# Side-chain changes in a minibinder against a Bacteroidota nucleotidyltransferase

The starting design is a helical minibinder of 63 residues, modelled against a putative nucleotidyltransferase from Bacteroidota. All structures and binding outcomes here are computed, and none comes from an experiment.

Target sequence: MLTQSQIDIIIDAMKPFNPTKIGVFGSVARNEATKSSDIDILYQFKNTIGLFKLIGLKQDLEKKLNKKVDLVSEKYINPKLKPYILNDLNIIYGNE

Starting design: SYREAYRRAFLTDEEYRLFVAWFRRKATSPGSRRRVTRGALRLAARNLGPGPAEVVLAEVRKL

This is the structural model for those sequences.
Amino acid sequence: MLTQSQIDIIIDAMKPFNPTKIGVFGSVARNEATKSSDIDILYQFKNTIGLFKLIGLKQDLEKKLNKKVDLVSEKYINPKLKPYILNDLNIIYGNE
Amino acid sequence: SYREAYRRAFLTDEEYRLFVAWFRRKATSPGSRRRVTRGALRLAARNLGPGPAEVVLAEVRKL
């Protein structure tokens, strides 16, 4: 389960990219996470950012959260997986 | 060319140079090269789509 401090870290790191939505899913959202579990983040930005900025964002989050982070754009999510991800999704920023 | 235009749709020339420098800094052994390549491909596919992931693979193979 994410702390409010961890939620604030995620939002602050992503704000420069103009997010319209940020949510967490997977084992963290289901309260099944271990210390080794990834933090799975689904997001939507107003504009697509480039690969280098994505690498930087992922690395920045991993340093600040001391956990592996998996970034998934809602725009490019596999349509077959989308219902399962959205079913687990806990929105932490933006419209639901 | 079409391939150049497609690459620039998700990596400017500056971003490409920064990516190359980053890759060379991180991929210093055959093992780390494989892990860094896999990570970059996964990130591109999940956040930019399968086309950009294919371009990342093609560019990494040049390095």
């Amino acid at each position: 389960m994410l702390t409010q401090s961890q939620i604030d870290i995620i939002i602050d790191a992503m704000k420069p990219f103009n997010p319209t939505k940020i949510g967490v899913f997977g084992s963290v959202a289901r309260n099944e996470a271990t210390k080794s579990s990834d933090i799975d983040i689904l997001y939507q930005f107003k504009n697509t950012i480039g690969l280098f900025k994505l690498i930087g964002l992922k690395q920045d989050l991993e340093k600040k959260l001391n956990k592996k982070v998996d970034l998934v754009s809602e725009k490019y999510i596999n349509p077959k997986l989308k219902p399962y991800i959205l079913n687990d999704l806990n929105i932490i920023y933006g419209n639901e | 060319s079409y391939r150049e235009a497609y690459r620039r749709a998700f990596l400017t020339d500056e971003e490409y140079r920064l990516f190359v420098a980053w890759f060379r800094r991180k991929a210093t052994s055959p093992g780390s090269r494989r892990r860094v390549t896999r990570g970059a491909l996964r990130l591109a596919a999940r956040n930019l789509g399968p086309g950009p992931a294919e371009v990342v693979l093609a560019e990494v193979r040049k390095l």

The binder's second helix lays L18, F19 and W22 over a hydrophobic patch formed by target L51, F52 and I55. From the third helix, L43 and L48 meet target L51 and L54, while R42, R46 and N47 make polar contacts along the target strand running from D70 to S73. Each variant is made from, and compared with, the working design, meaning the best so far. Changes always refer to binder residues.

## 1. R42Y, R46H and N47L

Both arginines form salt bridges with target D70, and N47 hydrogen-bonds to target Y43 and the backbone of L71 and S73. The variant scores below the working design and cannot be placed reliably on the target. Lost polar contacts are a likely cause, though no single change can be blamed.

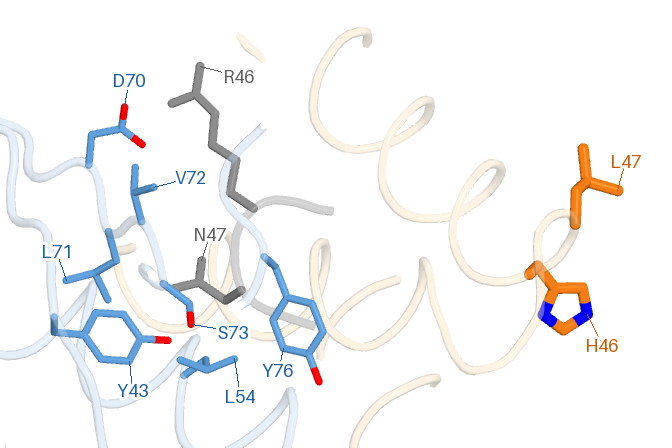
N47L and R46H overlaid on the earlier pose, with old side chains gray, new ones orange, and target residues including Y43, D70 and S73 blue. The close-ups each come from a single predicted structure, whose polar contacts are dashed; the description keeps to bonds found in a majority of the models.

## 2. L11F, F19M and N47I

Loop residue L11 grazes target L51, F19 rests on L51 and I55, and N47 bonds to the target strand. Together the changes give a predicted loss, with no dependable binding geometry. Isoleucine cannot reproduce the amide's hydrogen bonds, but the other changes may also contribute.

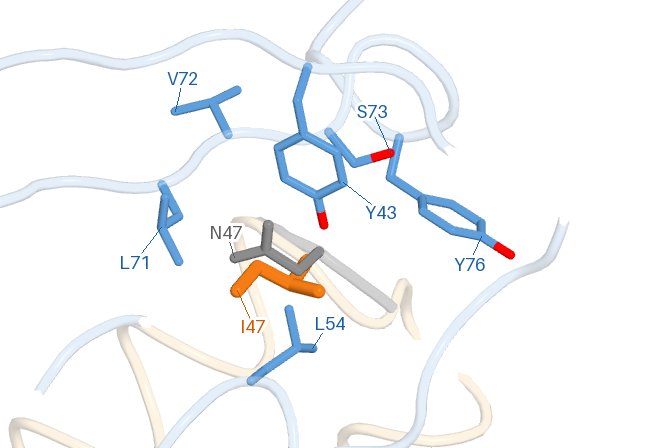
N47I overlaid on the earlier pose, near target Y43, L71 and S73.

## 3. L48V

L48, in the third helix, sits against target L51 and L54. Valine is computed to be unfavorable. Its contacts are uncertain, but the shorter side chain may fail to reach those leucines.

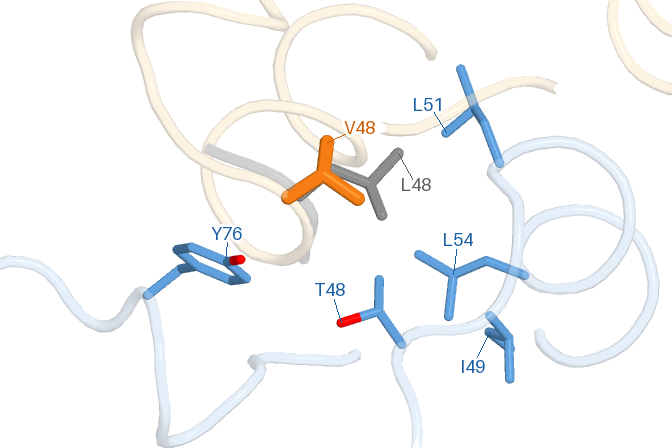
L48V beside target L51 and L54.

## 4. N47V

Besides hydrogen-bonding, N47 fits against target Y43, L54 and L71. The change is predicted to impair binding, and the complex is poorly defined. Valine is similar in size, which suggests that the amide's chemistry matters.

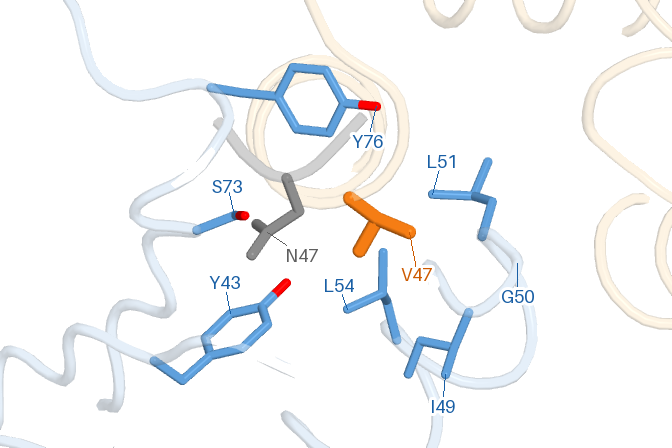
N47V superimposed on the earlier pose, with target Y43, L54 and S73.

## 5. W22I

W22, in the second helix, covers target F52 and I55. Isoleucine scores below it and leaves the binder's placement unsettled. A smaller aliphatic group probably cannot replace the broad indole surface.

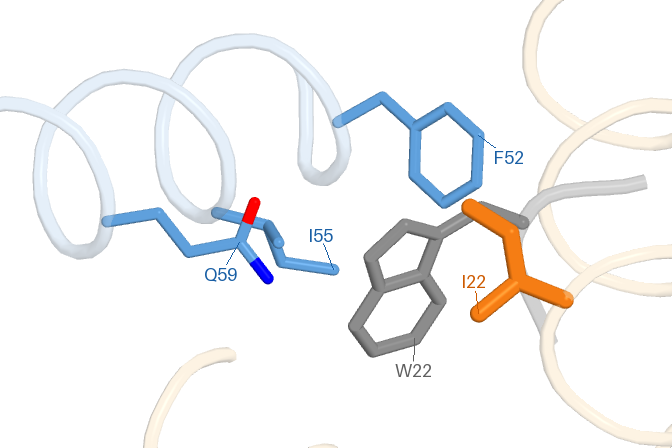
W22I with target F52, I55 and Q59.

## 6. N47Y

This change puts an aromatic ring where N47 meets target Y43 and the strand backbone. It is predicted to be damaging. No reliable model emerges; tyrosine can hydrogen-bond, but is plausibly too long to do so here.

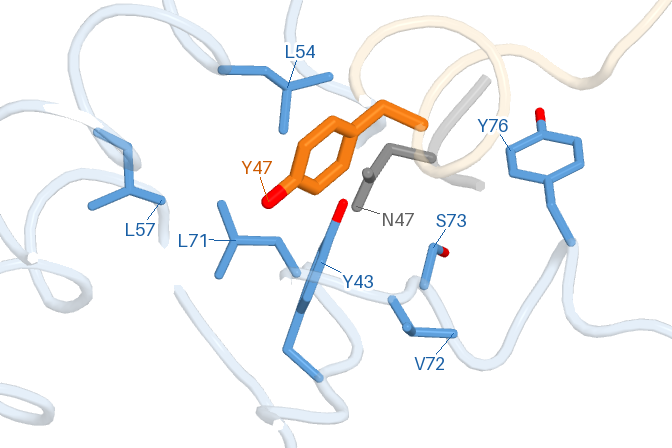
N47Y overlaid on the earlier pose, among target Y43, L54, L57 and L71.

## 7. G49I

G49, in the loop after the third helix, lightly contacts target Y76. The result is a predicted loss, without a trustworthy pose. Glycine may permit a backbone turn that branched isoleucine resists.

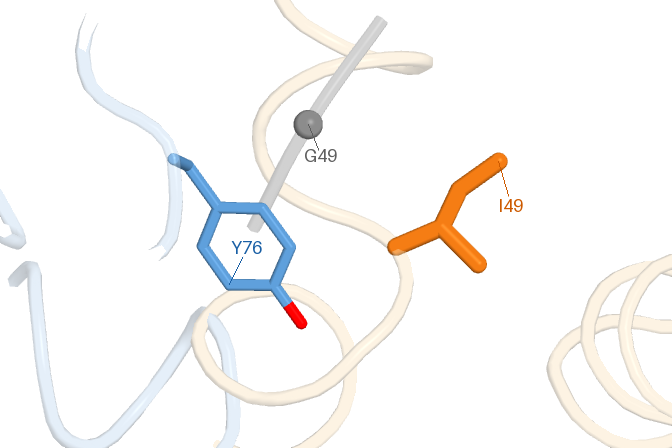
G49I superimposed on the earlier pose, next to target Y76.

## 8. A44S

A44, in the third helix, just reaches target L51. Serine is computed to be unfavorable, and its contacts are unresolved. A hydroxyl may suit this nonpolar setting poorly, or serine may weaken the helix.

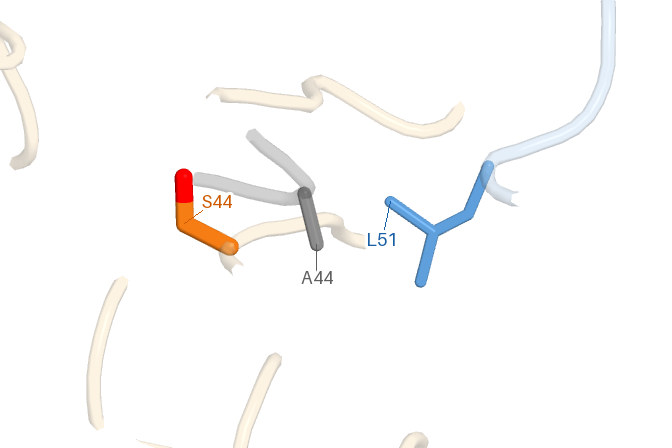
A44S beside target L51.

## 9. L18Y, W22V and L48V

L18 contacts target F52, W22 covers F52 and I55, and L48 meets L51 and L54. The combination scores below the working design and yields no credible complex. Reduced hydrophobic coverage would fit the result for L48V alone, but the individual effects cannot be separated.

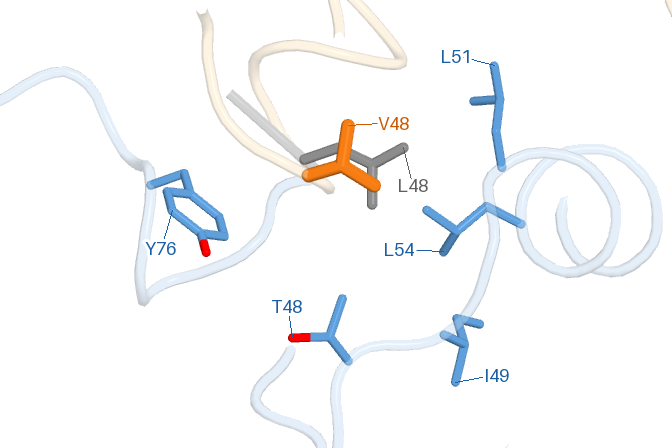
L48V with target I49, L51 and L54.

## 10. N47I

Isoleucine alone now replaces the asparagine that bonds to target Y43, L71 and S73. It is predicted to impair binding, again without a settled pose. As with valine, hydrophobic bulk seems a poor substitute for the amide.

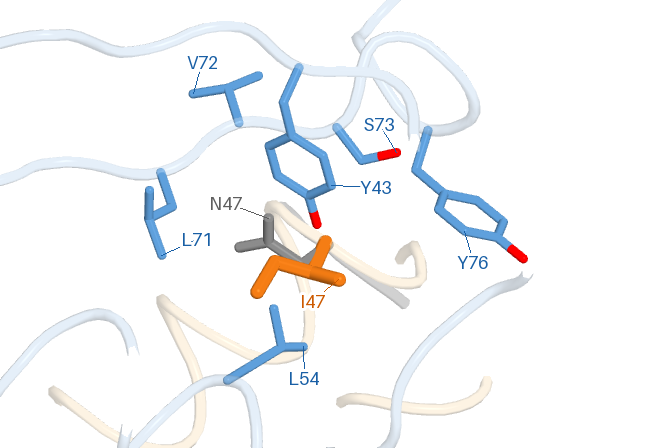
N47I laid over the earlier pose, with target Y43, L54, L71 and S73.

## 11. W22K

Lysine replaces the ring lying across target F52 and I55. The change is predicted to be damaging. The geometry is uncertain, but a narrow, charged side chain would be expected to cover this patch poorly.

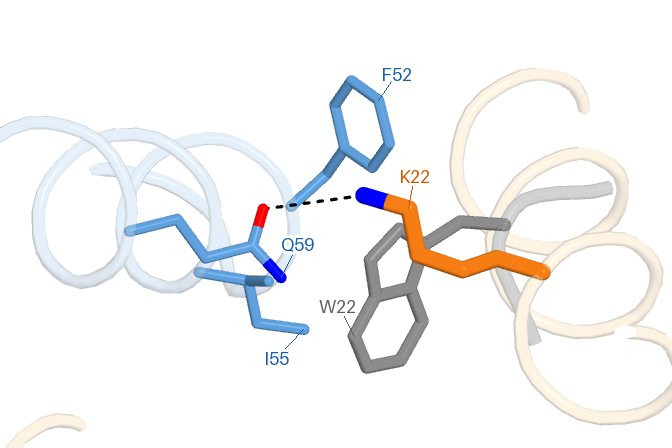
W22K near target F52, I55 and Q59.

## 12. R46K

R46 forms a salt bridge with target D70 and a backbone-to-backbone hydrogen bond with S73. Lysine is predicted to be tolerated, scoring about level, so the starting sequence remains the working design. K46 keeps these interactions and lies against D70, while binder R42 loses its own bridge to that residue. Exchanging one positive side chain for another appears to offer little.

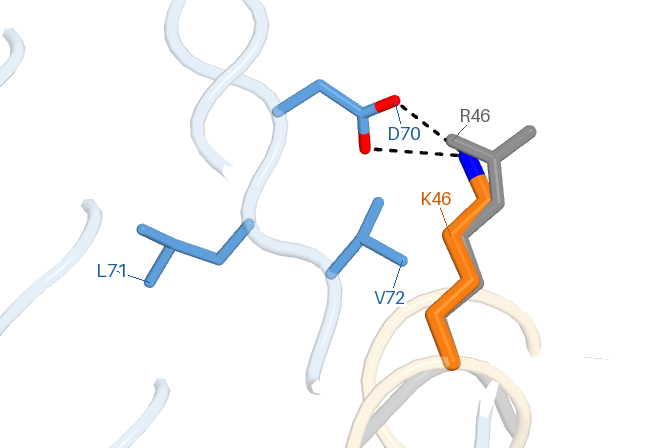
R46K with target D70, L71 and V72.

## 13. R46Q

Neutral glutamine replaces the same arginine that pairs with target D70. The variant scores far above the working design and takes its place. Q46 hydrogen-bonds to target D70 and the L71 backbone, rests against V72, and retains the backbone bond to S73. Elsewhere, binder F10 gains a backbone hydrogen bond with target L51, and binder E15 contacts target F52. An amide both donates and accepts hydrogen bonds, so it may match this strand better than arginine or lysine.

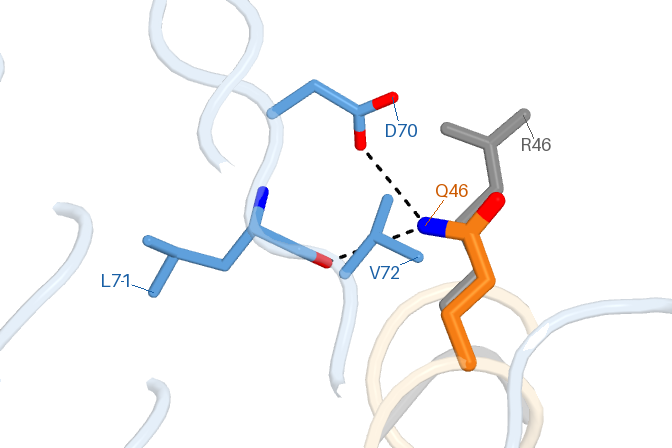
R46Q with target D70, L71 and V72.

## 14. G49W

Tryptophan replaces the loop glycine that brushes target Y76. A large predicted loss follows, and the binder has no clear placement. Together with G49I, this suggests that the loop needs glycine's flexibility or small size.

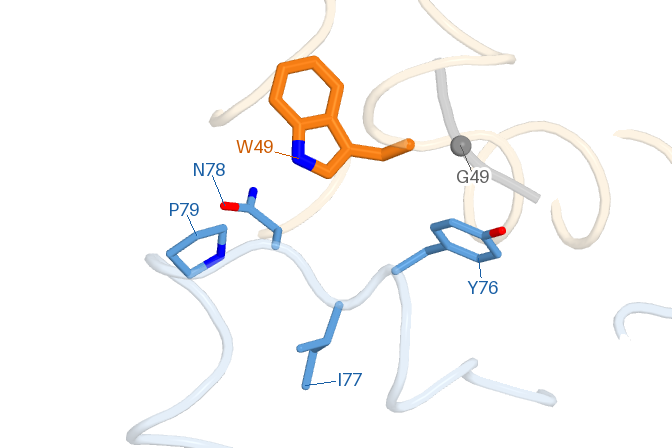
G49W near target Y76, I77, N78 and P79.

## 15. L18V

L18, in the second helix, leans on target F52. Valine is computed to be strongly unfavorable. Its contacts cannot be assigned, but shorter reach and lower helix propensity are both plausible causes.

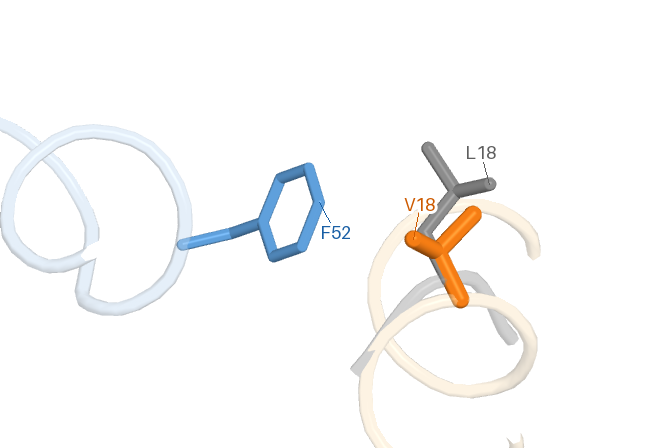
L18V beside target F52.

## 16. W22I, R42K and A45F

In the working design, W22 contacts target I55, R42 pairs with D70, and A45 grazes Y76. The variant scores far below that design and lacks a dependable pose. W22I is unfavorable alone in the starting sequence and probably contributes, although the other changes are not isolated.

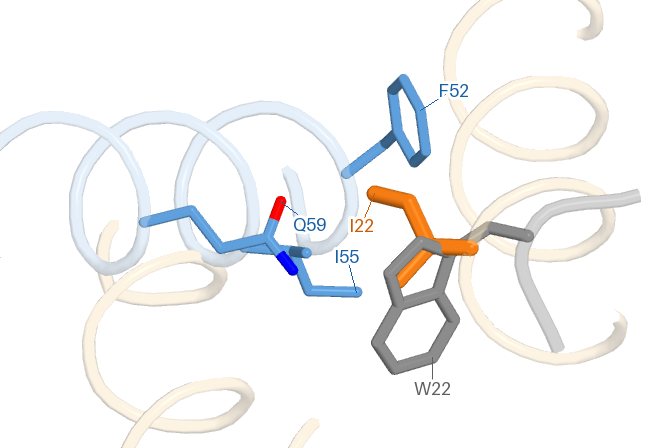
W22I overlaid on the earlier pose, with target F52, I55 and Q59.

## 17. K26S

K26, in the second helix, makes only glancing contact with target Q59. Serine is predicted to improve binding greatly, and this variant becomes the working design. S26 has no persistent target contact, and the differences appear elsewhere. The backbone bond to target L51 shifts from binder F10 to A9, F10 settles against L51, and binder L11 leaves L51 for target I49. Binder E15 loses its contact with target F52. Local contacts do not explain the gain, which may reflect this altered seating.

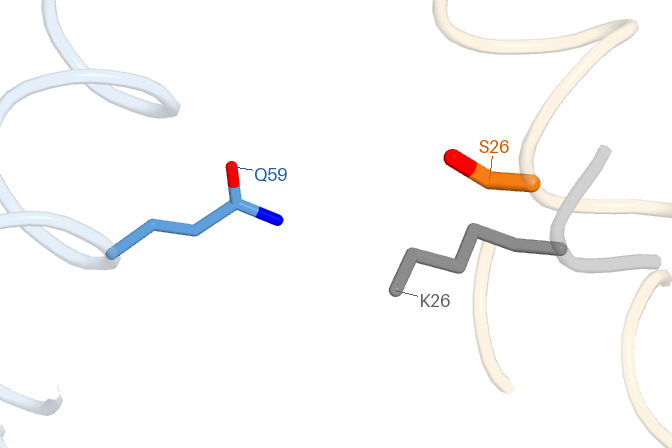
K26S near target Q59.

## 18. L11P, S26K and L41V

L11 now lies along target T48, I49 and G50, whereas neither S26 nor third-helix L41 steadily contacts the target. The combination, which restores lysine at position 26, is predicted to be advantageous, and all its changes enter the working design.

P11 rests on target G50, K26 again skims Q59, and V41 makes no lasting contact. Binder Q46 loses its hydrogen bond to the target L71 backbone. Proline may stiffen the loop in a useful shape, but no change can be credited individually. The gain despite lysine's return suggests that serine is not required at position 26.

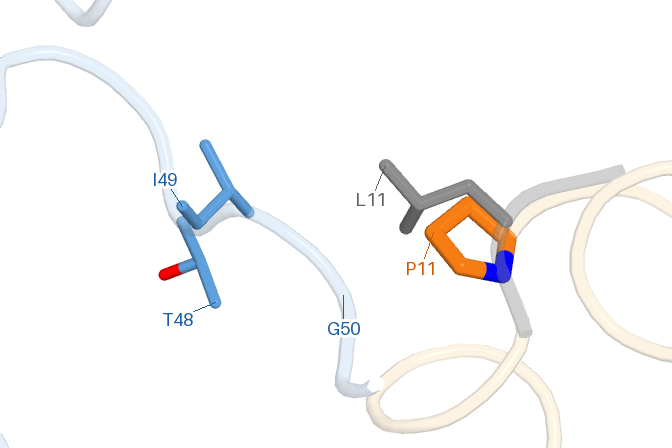
L11P with target T48, I49 and G50.

## 19. F10L, E15T and A44W

F10 lies against target L51, E15 forms a salt bridge with K53, and A44 marginally contacts L51. These changes are predicted to be severely damaging and are not kept. With no reliable complex, the cause is open: a lost charge pair, reduced aromatic packing and crowding by tryptophan could each contribute.

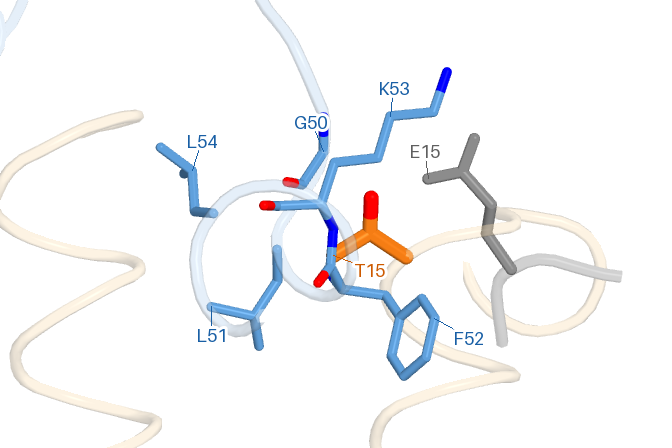
E15T overlaid on the earlier pose, near target L51, F52 and K53.

## The final design and what the predictions favor

The best design is variant 18, which scores far above the start and has a confidently modelled interface. It differs from the start by L11P, L41V and R46Q.

Final design: SYREAYRRAFPTDEEYRLFVAWFRRKATSPGSRRRVTRGAVRLAAQNLGPGPAEVVLAEVRKL

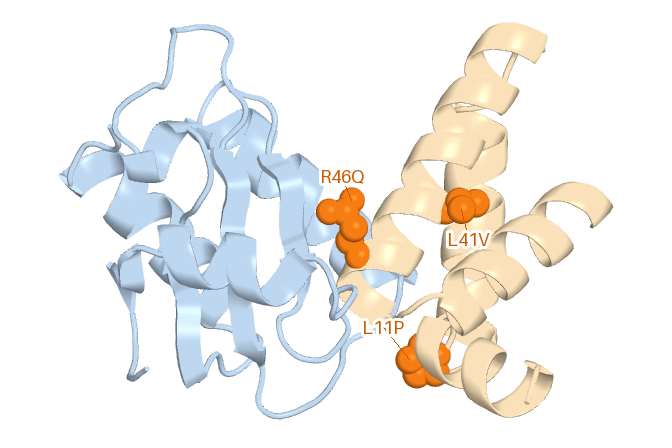
The final complex, with the target pale blue, the binder pale orange, and side chains that differ from the start as orange spheres.

The predictions favor broad hydrophobic coverage of target L51, F52, L54 and I55. Binder L18, W22 and L48 each score above the smaller replacements tried singly, and F10, F19, L43 and V56 complete the modelled surface. Around it, binder A9 bonds to the target L51 backbone, P11 meets target G50, R8 hydrogen-bonds to target Y76, and E15 pairs with target K53.

Along the target strand from D70 to S73, the predictions favor amides. Asparagine at binder position 47 scores above every alternative tried, and glutamine at 46 scores far above arginine, while R42 supplies the salt bridge to target D70. They disfavor aliphatic or aromatic replacements for N47, shortened hydrophobic anchors, lysine at 22, serine at 44, and bulky side chains in place of G49.